This run concerned the YCII-related domain-containing protein from Bacteria.

Target sequence: MPKFVTIGYGDQEGYDRTPAAIRNAAHAHDAKLRKDGVLMGVAGKPIQVRNHEAARVETTPGPFMRSPLPVAGFAIIEAADMAEAIAMVSQTPCAVAHGVVEVWPLEQP

Starting antibody Fv, VH and VL, each numbered sequentially: VH: QVQLQQPGAELVKPGASVKLSCKASGYTFTLYSIHWVKQRPGRGLEWIGRISGNSGVTKYNEKFKSKATLTVDKPSSTAYMQLSSLTSEDSAVYYCARLDKFFDSYTNYWGQGTTLTVSS VL: QAVVTQESALTTSPGETVTLTCRSSTGAITDDDEVNWVQEKPDHLFTGLIGGVSYRAPGVPARFSGSLIGDKAALTITGAQTEDEAIYFCALRIDELWVFGGGTKLTVL

Modelled complex:
Amino acid sequence: MPKFVTIGYGDQEGYDRTPAAIRNAAHAHDAKLRKDGVLMGVAGKPIQVRNHEAARVETTPGPFMRSPLPVAGFAIIEAADMAEAIAMVSQTPCAVAHGVVEVWPLEQP
Amino acid sequence: QVQLQQPGAELVKPGASVKLSCKASGYTFTLYSIHWVKQRPGRGLEWIGRISGNSGVTKYNEKFKSKATLTVDKPSSTAYMQLSSLTSEDSAVYYCARLDKFFDSYTNYWGQGTTLTVSS
Amino acid sequence: QAVVTQESALTTSPGETVTLTCRSSTGAITDDDEVNWVQEKPDHLFTGLIGGVSYRAPGVPARFSGSLIGDKAALTITGAQTEDEAIYFCALRIDELWVFGGGTKLTVL
């Protein structure tokens, strides 16, 4: 079964502007996915790591990539194809609450 | 653990302005909004407004719209409230807090408050 | 403007169960509403107890619980202790604005 990595972008301001019925339905959708065994989580604080040519580990707080919305969460889903993966994530909180979900195929090595 | 750190006291003169700070730690600042609340003896709690940690978008209680200005500094995870044209009516304790629901997370975290005294 | 109403004072005894209520002038409080309960002890010591009607904050003693009773939000202290003597505020989110109740002074004798 093909796997997809999802990256949810959103913040509380977008969440708060979303009608309660829509927010609650999205939470119920995520709760069902979680119960079905989907690996998902809320994003913590990122740290950038560099160790160029294995010479010295250096860290910098914060995300490497800039975006208009912060990363709010991650998931790993299984779907037959991209169309099914899109359908699965289209009902998640980031998708419905003025956020964005990126869906990345996880390529096999 | 979530912490909202505020200075304990500020003493200012009437007619001046003051900028109160709220330094957040223990969570991703840009995901959440910071709320500001005024407490005067015998007057209960009044909600002043909120500001997004990510976008700086604000919402104000109409009563405070001309008095308070909310800003954020993302690199330092710090929210600010500037109070202008200070009078004795502005002497109060001012709290920052996280109040809103976000996803599956309900929040209710408060700073220790800053006591503002506007001297006559 | 919306008004949030709480009992002005309640008295209880150690070991007793006491319930504080929070009513909105705008209508019944439901599971879709955002209701926060906060405890104030001397020297402006604020502790968040309950969020989202019934979610107890981490580290808050299990004797504190939030619920709905009829049209009202409720904070119940099961087996009150002398250190629970405090002022208890509820706060409601109404149309993206937050409104605080007047607070309930709880005396434990």
């Amino acid at each position: 079964m093909p796997k997809f990595v999802t990256i949810g972008y959103g913040d509380q301001e977008g969440y708060d502007r979303t009608p309660a019925a829509i927010r609650n339905a999205a939470h119920a959708h995520d709760a069902k996915l979680r119960k079905d065994g989907v690996l998902m989580g809320v994003a913590g604080k990122p740290i950038q790591v560099r160790n160029h040519e294995a010479a010295r580990v250096e860290t910098t707080p914060g995300p490497f990539m800039r975006s208009p919305l912060p990363v709010a969460g991650f998931a790993i889903i299984e779907a037959a194809d991209m169309a099914e993966a899109i359908a699965m994530v289209s009902q998640t909180p980031c998708a419905v609450a003025h956020g964005v979900v990126e869906v990345w195929p996880l390529e096999q090595p | 653990q979530v912490q909202l750190q505020q200075p304990g006291a500020e003493l200012v003169k009437p007619g001046a302005s003051v900028k109160l700070s709220c330094k957040a730690s223990g969570y991703t600042f840009t995901l959440y909004s910071i709320h500001w609340v005024k407490q005067r003896p015998g007057r209960g709690l009044e909600w002043i407004g909120r500001i997004s940690g990510n976008s700086g978008v604000t919402k104000y209680n109409e009563k405070f719209k001309s008095k308070a200005t909310l800003t954020v500094d993302k690199p330092s995870s710090t929210a600010y409230m500037q109070l202008s044209s200070l009078t004795s009516e502005d002497s109060a304790v001012y709290y920052c807090a996280r109040l809103d629901k976000f996803f599956d997370s309900y929040t209710n975290y408060w700073g220790q408050g800053t006591t503002l005294t506007v001297s006559s | 403007q919306a008004v949030v109403t709480q009992e002005s004072a309640l008295t209880t005894s150690p070991g007793e169960t006491v319930t504080l209520t929070c009513r909105s002038s705008t209508g019944a409080i439901t599971d879709d509403d955002e209701v926060n309960w906060v405890q104030e002890k001397p020297d402006h010591l604020f502790t968040g107890l309950i969020g989202g009607v019934s979610y107890r904050a981490p580290g808050v003693p299990a004797r504190f619980s939030g619920s709905l009773i009829g049209d009202k939000a409720a904070l119940t202290i099961t087996g009150a202790q002398t250190e629970d003597e405090a002022i208890y505020f509820c706060a409601l989110r109404i149309d993206e604005l937050w409104v605080f109740g007047g607070g309930t002074k709880l005396t434990v004798l």

Every structure and every change in binding described here was computed, and none has been confirmed by measurement.

## VH F102R / VL E34W

In the starting design, the first running best, F102 of CDR-H3 lay against target residues D11, Q12 and Y15. E34 of CDR-L1 formed a salt bridge with target R23, although it also sat near the like-charged D16. This double mutant replaced the aromatic with a positive charge and the acid with a large aromatic.

It was predicted to bind far worse than the running best, which stayed in place. The model gave no reliable placement for either new side chain. The losses of F102's hydrophobic surface and E34's charge may both have mattered, but the pair cannot separate them.

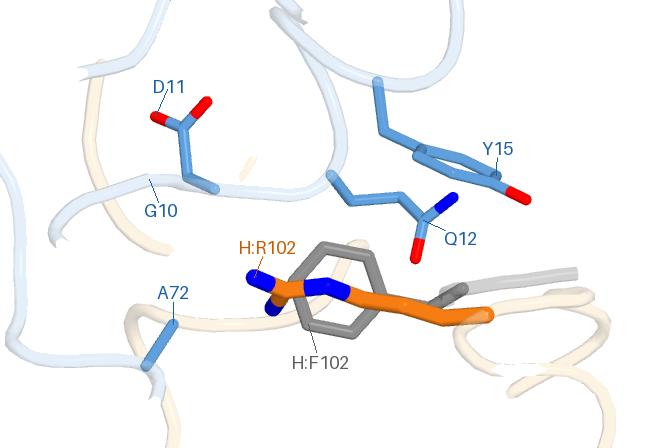
VH F102R, with the old side chain in gray, the new one in orange and target residues G10, D11, Q12, Y15 and A72 in blue. Dashes in these pictures mark polar contacts in a single prediction; the text follows the consensus of the predictions, so the two can differ.

## VH F102M / VH D104S

Here F102 became another hydrophobic residue, methionine. The second substitution, also in CDR-H3, shortened D104, which hydrogen-bonded to target H27 and formed a salt bridge with R34.

Predicted affinity barely moved, and the running best was kept. M102 still covered D11 and Q12, though not Y15, and S104 kept a hydrogen bond to R34 without the charge pairing. Elsewhere, VH R50 gained a salt bridge with D16, which may have offset what was lost.

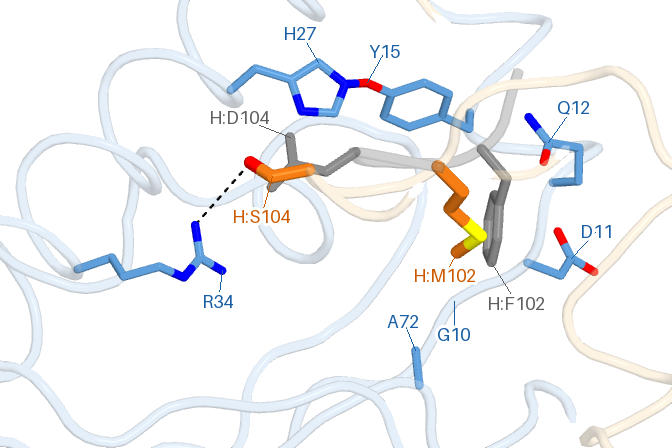
VH F102M and D104S, with target residues G10, D11, Q12, Y15, H27, R34 and A72.

## VH T28E / VH D104N

T28, in CDR-H1, made only marginal contact with target A43, G44 and K45. Glutamate added length and negative charge there, while D104N removed the charge facing R34 but kept a similar size.

The predicted effect was close to neutral, so neither substitution was carried forward. E28 touched G44, K45 and P46 only lightly, and N104 had just slight contact with H27 and R34. Losing the D104 salt bridge again carried no clear predicted penalty, at least in this combination.

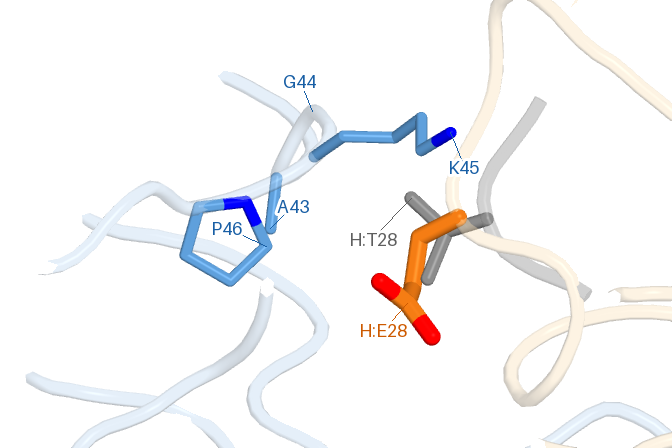
VH T28E, with target residues A43, G44, K45 and P46.

## VH L31W / VL R93G

L31 of CDR-H1 packed against target P70 and A72, and its backbone hydrogen-bonded to that of Q12. In CDR-L3, the R93 side chain hydrogen-bonded to the backbone of D16 and packed against that residue, despite lying near the like-charged R23. The mutant enlarged the first side chain and removed the second.

This pair was predicted to diminish binding severely, and the running best stood. Neither new residue had a dependable modelled position. Tryptophan may be too bulky for the space leucine filled, and glycine cannot replace arginine's side-chain contacts; their separate shares are unknown.

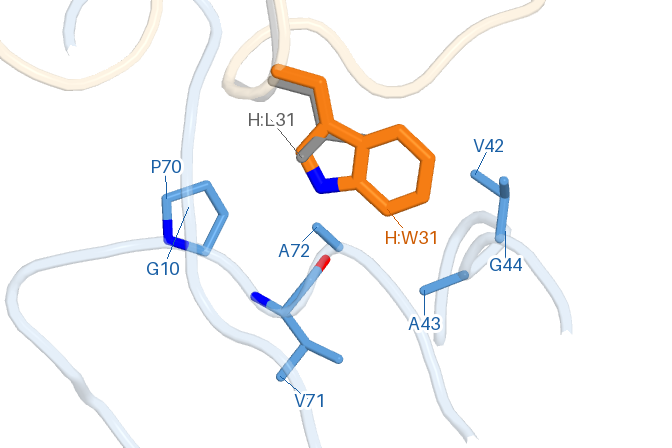
VH L31W laid onto the earlier design's pose, with target residues G10, V42, A43, G44, P70, V71 and A72.

## VH S52R / VH F102R

S52, in CDR-H2, rested against target E13. Its replacement by arginine put a positive charge near an acid, and F102R appeared again with this different partner.

Predicted affinity fell sharply, leaving the running best unchanged. Neither arginine was placed with confidence. F102R had now featured in two strongly unfavorable pairs, whereas F102M was tolerated in its own pair, which suggests that position 102 needs a hydrophobic side chain. The effect of S52R alone remains open.

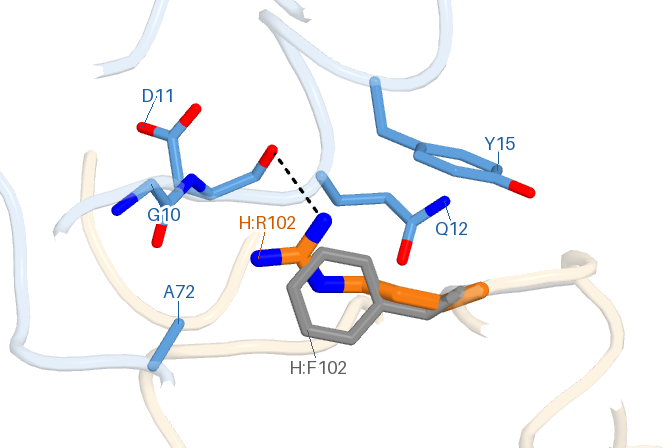
VH F102R, with target residues G10, D11, Q12, Y15 and A72.

## VH T28K / VH S52D

This time the lightly engaged T28 became lysine, and S52, still against E13, became aspartate.

No meaningful change in binding was predicted, and the running best remained. K28 packed against G44 and its side chain hydrogen-bonded to the backbone of V71. D52 hydrogen-bonded to the backbone of E13, but it also brought a negative charge close to D11. That repulsion may have canceled some of the new contacts' benefit.

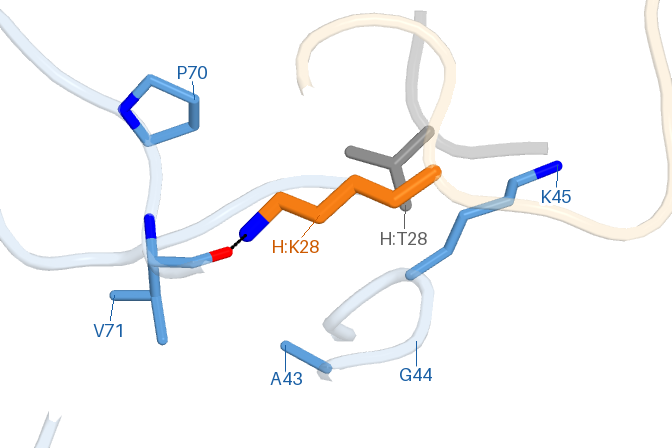
VH T28K, with target residues A43, G44, K45, P70 and V71.

## VH K101R / VL Y55N

K101 of CDR-H3 used its backbone to hydrogen-bond to target Q12. Arginine kept the positive charge and offered a larger polar group. Y55, in CDR-L2, had no steady contact with the target before it became asparagine.

The mutant was predicted to bind about as well as the running best, which was retained. R101 kept the backbone bond, hydrogen-bonded to Y15 and packed against H27, while N55 remained out of contact. VL R93 lost its hydrogen bond to the D16 backbone, a possible offset to the gains.

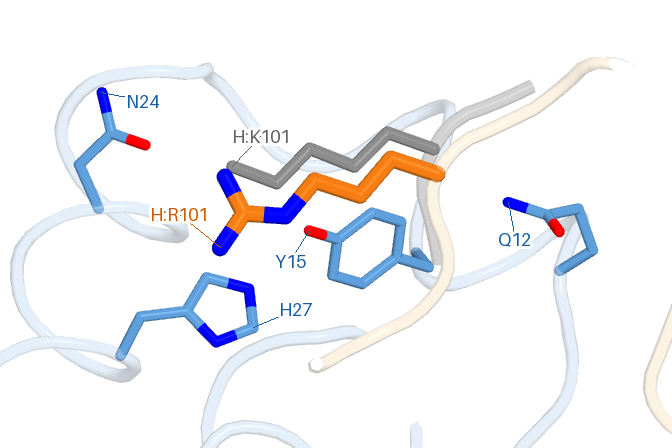
VH K101R, with target residues Q12, Y15, N24 and H27.

## VH K101R / VL E96Q

K101R returned, now with a substitution in CDR-L3. E96 had no steady target contact, and glutamine removed its negative charge while nearly preserving its size.

This pair was predicted to boost binding, and both substitutions were carried forward. R101 hydrogen-bonded to N24 and H27 and kept its backbone bond to Q12. Q96 packed against D16, where an uncharged side chain plausibly suits an acidic neighbor better than glutamate. As K101R had brought no clear gain with Y55N, the improvement cannot be assigned to it alone.

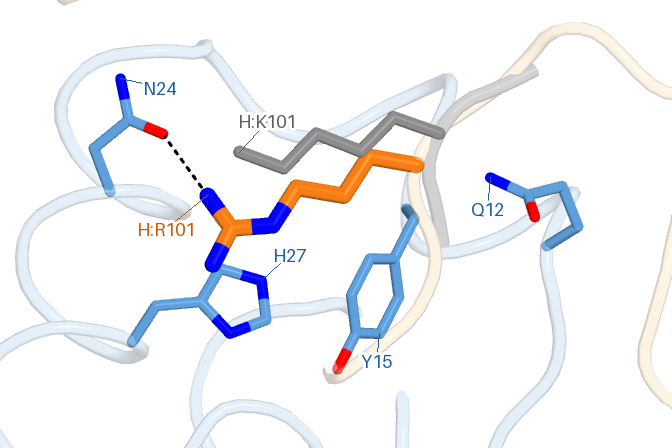
VH K101R, with target residues Q12, Y15, N24 and H27.

## VH T28Y

In the updated running best, T28 still only grazed the A43–K45 stretch of the target. Tyrosine introduced a broad aromatic ring at this CDR-H1 position, with no other substitution.

The predicted effect was positive, and T28Y joined the running best. Y28 packed across A43, G44, K45, P46 and P70. The larger aromatic surface probably accounts for the gain, even though VH S52 lost its packing on E13 and VL Q96 lost its packing on D16.

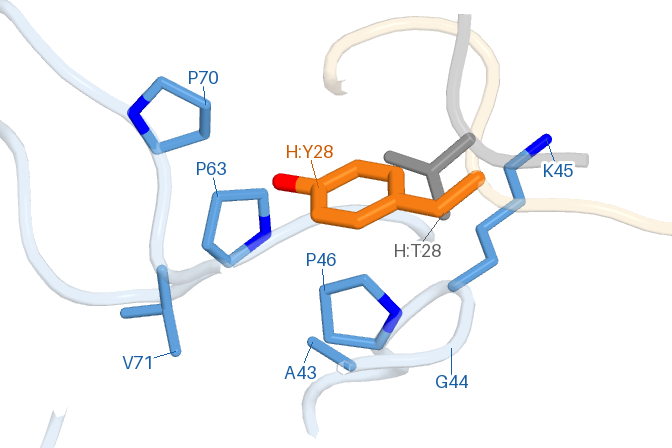
VH T28Y, with target residues A43, G44, K45, P46, P63, P70 and V71.

## VH Y28W / VH R101I

Y28, now spread over the target's loop, was exchanged for the larger aromatic tryptophan. R101, which hydrogen-bonded to H27 and packed on it, became the uncharged isoleucine.

Predicted affinity was essentially unchanged, so Y28 and R101 were retained. W28 kept the earlier contacts and added P63 and V71. I101 preserved only the backbone bond to Q12. Wider aromatic coverage may have balanced the lost arginine contacts, but the pair does not show this directly.

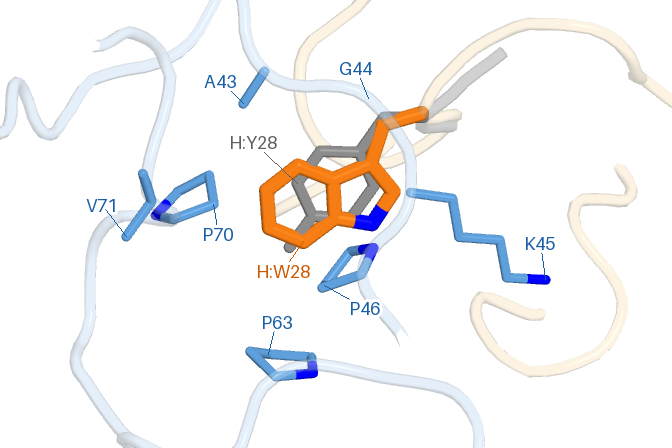
VH Y28W, with target residues A43, G44, K45, P46, P63, P70 and V71.

## VH L99I

L99 sat in CDR-H3 without a steady target contact. Isoleucine kept the same size and hydrophobic character but altered the side chain's branching.

The model predicted next to no effect, and L99 stayed. I99 also had no steady contact with the target, in keeping with so conservative a swap.

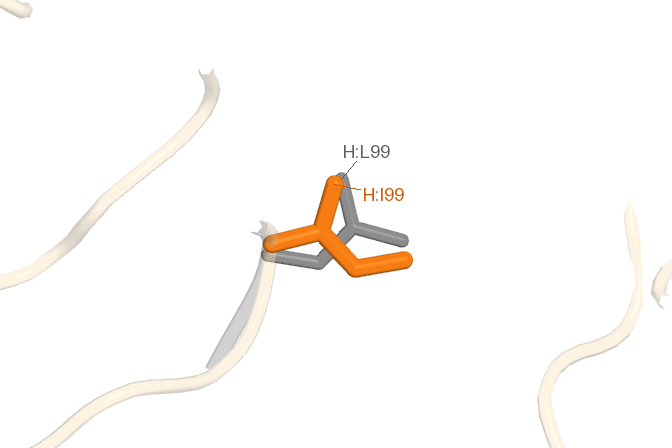
VH L99I, where no target residue lies close enough to be drawn.

## VH D100G / VL L97P

D100 of CDR-H3 packed on target Q12 but placed its negative charge near D16. Glycine removed the whole side chain. L97, in CDR-L3, made no steady contact and became proline.

The mutant was predicted to bind better, and both substitutions entered the running best. G100 made only faint contact with Q12, and P97 made no steady contact. The backbones of VH S33 and L99 gained hydrogen bonds to Q12. Relief of the repulsion between D100 and D16 is a plausible contributor, though L97P was not tested apart.

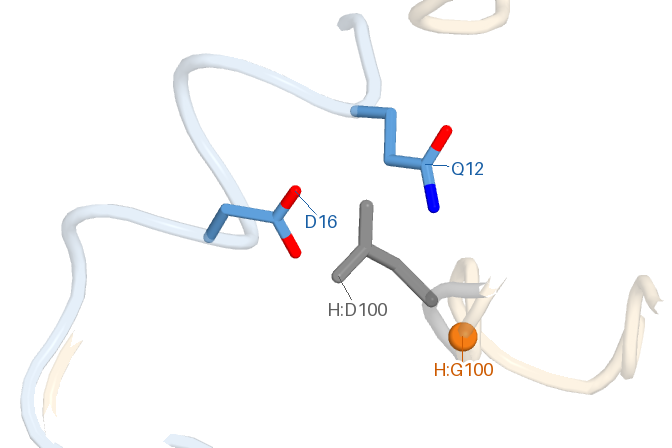
VH D100G, with target residues Q12 and D16.

## VH R50K / VL Y55N

R50, in CDR-H2, formed a salt bridge with target D16. Lysine kept the positive charge on a different side chain. Y55N reappeared in CDR-L2, again at a position with no steady target contact.

Predicted affinity rose, and the pair was carried forward. K50 retained the salt bridge and N55 stayed clear of the target, while VL Q96 regained its packing on D16. These contacts do not fully explain the gain, nor do they show which substitution supplied it.

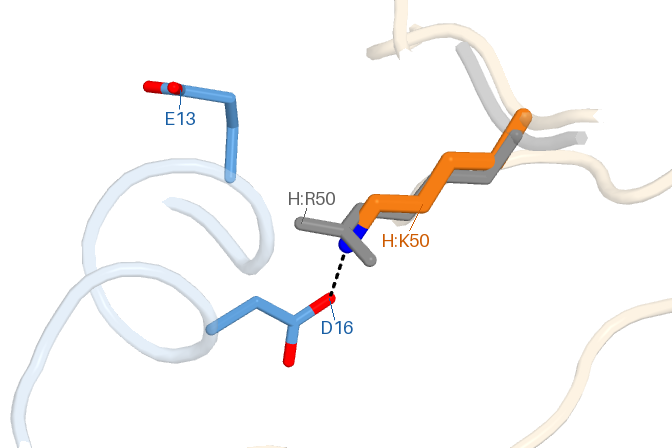
VH R50K, with target residues E13 and D16.

## VH F103R

F103 of CDR-H3 packed against target Y15, V42, A72, P93 and C94. Arginine replaced its aromatic ring with a long, charged side chain.

Binding was predicted to stay roughly level, and F103 was kept. R103 still packed on V42, A72 and C94 but lost Y15 and P93. The carbon-rich part of arginine may have preserved enough contact to compensate for the missing ring.

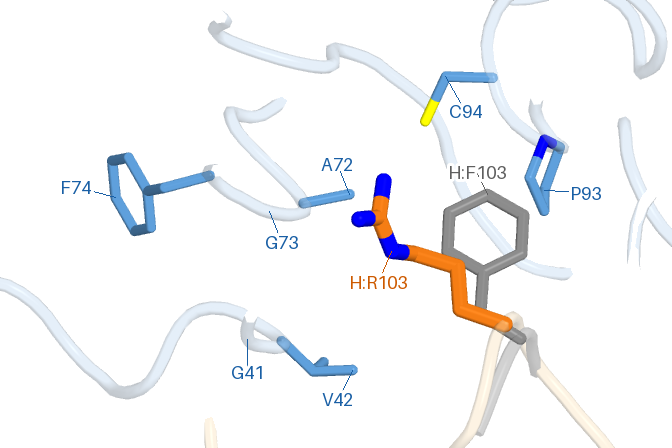
VH F103R, with target residues G41, V42, A72, G73, F74, P93 and C94.

## VH Y27D / VH L31I

Y27, in CDR-H1, touched target K45 only lightly and became aspartate. L31, still packed on P70 and A72 with its backbone bonded to that of Q12, became isoleucine.

The pair was expected to reduce affinity, and the running best held. D27 made no more than slight contact with K45, despite their opposite charges. I31 kept the backbone bond and P70 but lost A72. That lost packing may have contributed, though the pair leaves the cause uncertain.

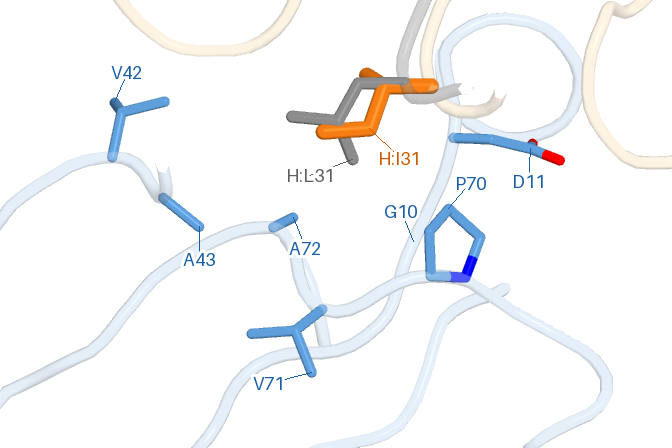
VH L31I, with target residues G10, D11, V42, A43, P70, V71 and A72.

## VH Y28W / VH N54R

Y28W came back, joined by a change in CDR-H2. The N54 side chain hydrogen-bonded to D11 and to the backbone of P68, and packed on D11 and P70.

The predicted effect was negative, so neither substitution was adopted. W28 packed on K45, P46, P63 and P70. R54 gained salt bridges with D11 and E13 but lost the bond to P68. Since Y28W had been tolerated alongside R101I, N54R is the likelier source of the loss, although it was never tested alone.

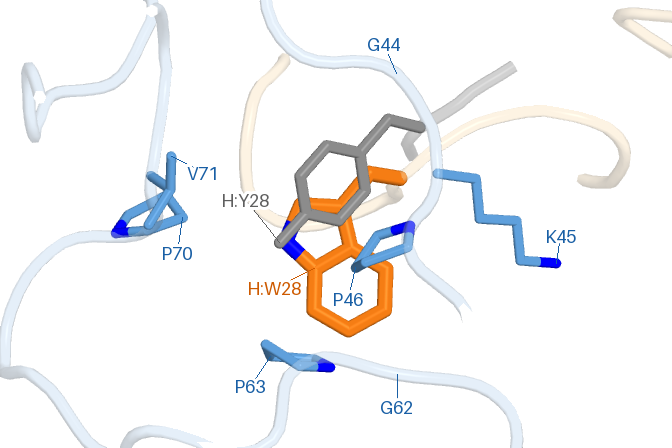
VH Y28W, with target residues G44, K45, P46, G62, P63, P70 and V71.

## VH Y27R / VH Y28K

Two neighboring CDR-H1 tyrosines became basic: Y27, with its slight contact with K45, and Y28, with its broad packing from A43 to P46 and on P70.

This mutant was predicted to bind worse, and the running best survived. K28 hydrogen-bonded to the backbone of V71 but lost the aromatic packing, which probably hurt. R27 also placed a positive charge near K45, so the two effects remain entangled.

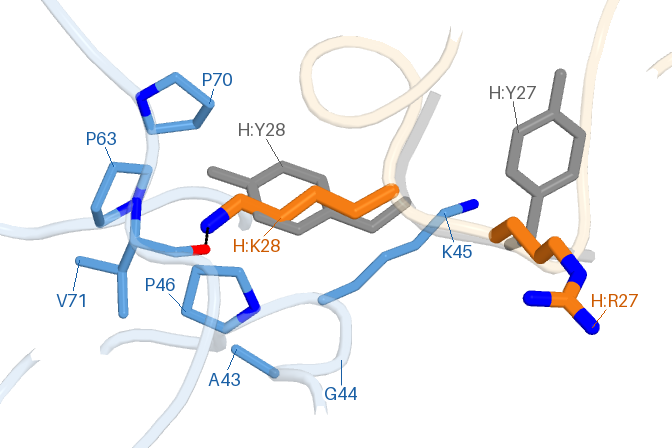
VH Y27R and Y28K, with target residues A43, G44, K45, P46, P63, P70 and V71.

## The final design

The overall best carried VH T28Y, R50K, D100G and K101R with VL Y55N, E96Q and L97P. It was predicted to bind far better than the starting design.

Final VH and VL: VH: QVQLQQPGAELVKPGASVKLSCKASGYYFTLYSIHWVKQRPGRGLEWIGKISGNSGVTKYNEKFKSKATLTVDKPSSTAYMQLSSLTSEDSAVYYCARLGRFFDSYTNYWGQGTTLTVSS VL: QAVVTQESALTTSPGETVTLTCRSSTGAITDDDEVNWVQEKPDHLFTGLIGGVSNRAPGVPARFSGSLIGDKAALTITGAQTEDEAIYFCALRIDQPWVFGGGTKLTVL

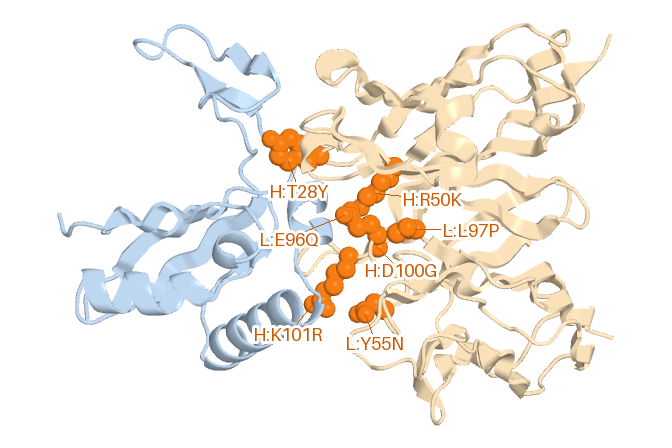
The whole final complex, with the target in pale blue, the binder in pale orange and the side chains that differ from the start as orange spheres.

## What this target wants from a binder

The predictions favor a broad aromatic at VH 28, over target residues A43 to P46 and P70. Tyrosine gave the one gain seen in isolation, and tryptophan was tolerated in one of its two pairs. At VH 102, they favor a hydrophobic side chain against D11, Q12 and Y15; both pairs containing arginine there fared badly. Leucine at VH 31 and asparagine at VH 54 look worth keeping, though their replacements were tested only in pairs.

Around the acidic D16, the predictions favor a basic residue at VH 50, and avoiding acids at VH 100 and VL 96 is a reasonable but unisolated lesson. VL E34, facing R23, and VL R93, facing D16, also merit caution, since each was lost only in a strongly unfavorable pair. VH 103 tolerated arginine, and VH 104 tolerated serine or asparagine in pairs, so neither F103's full packing nor D104's salt bridge appears indispensable. Added charge is no substitute for fitted contacts: arginine at VH 54 gained salt bridges, yet its pair was still predicted to bind worse.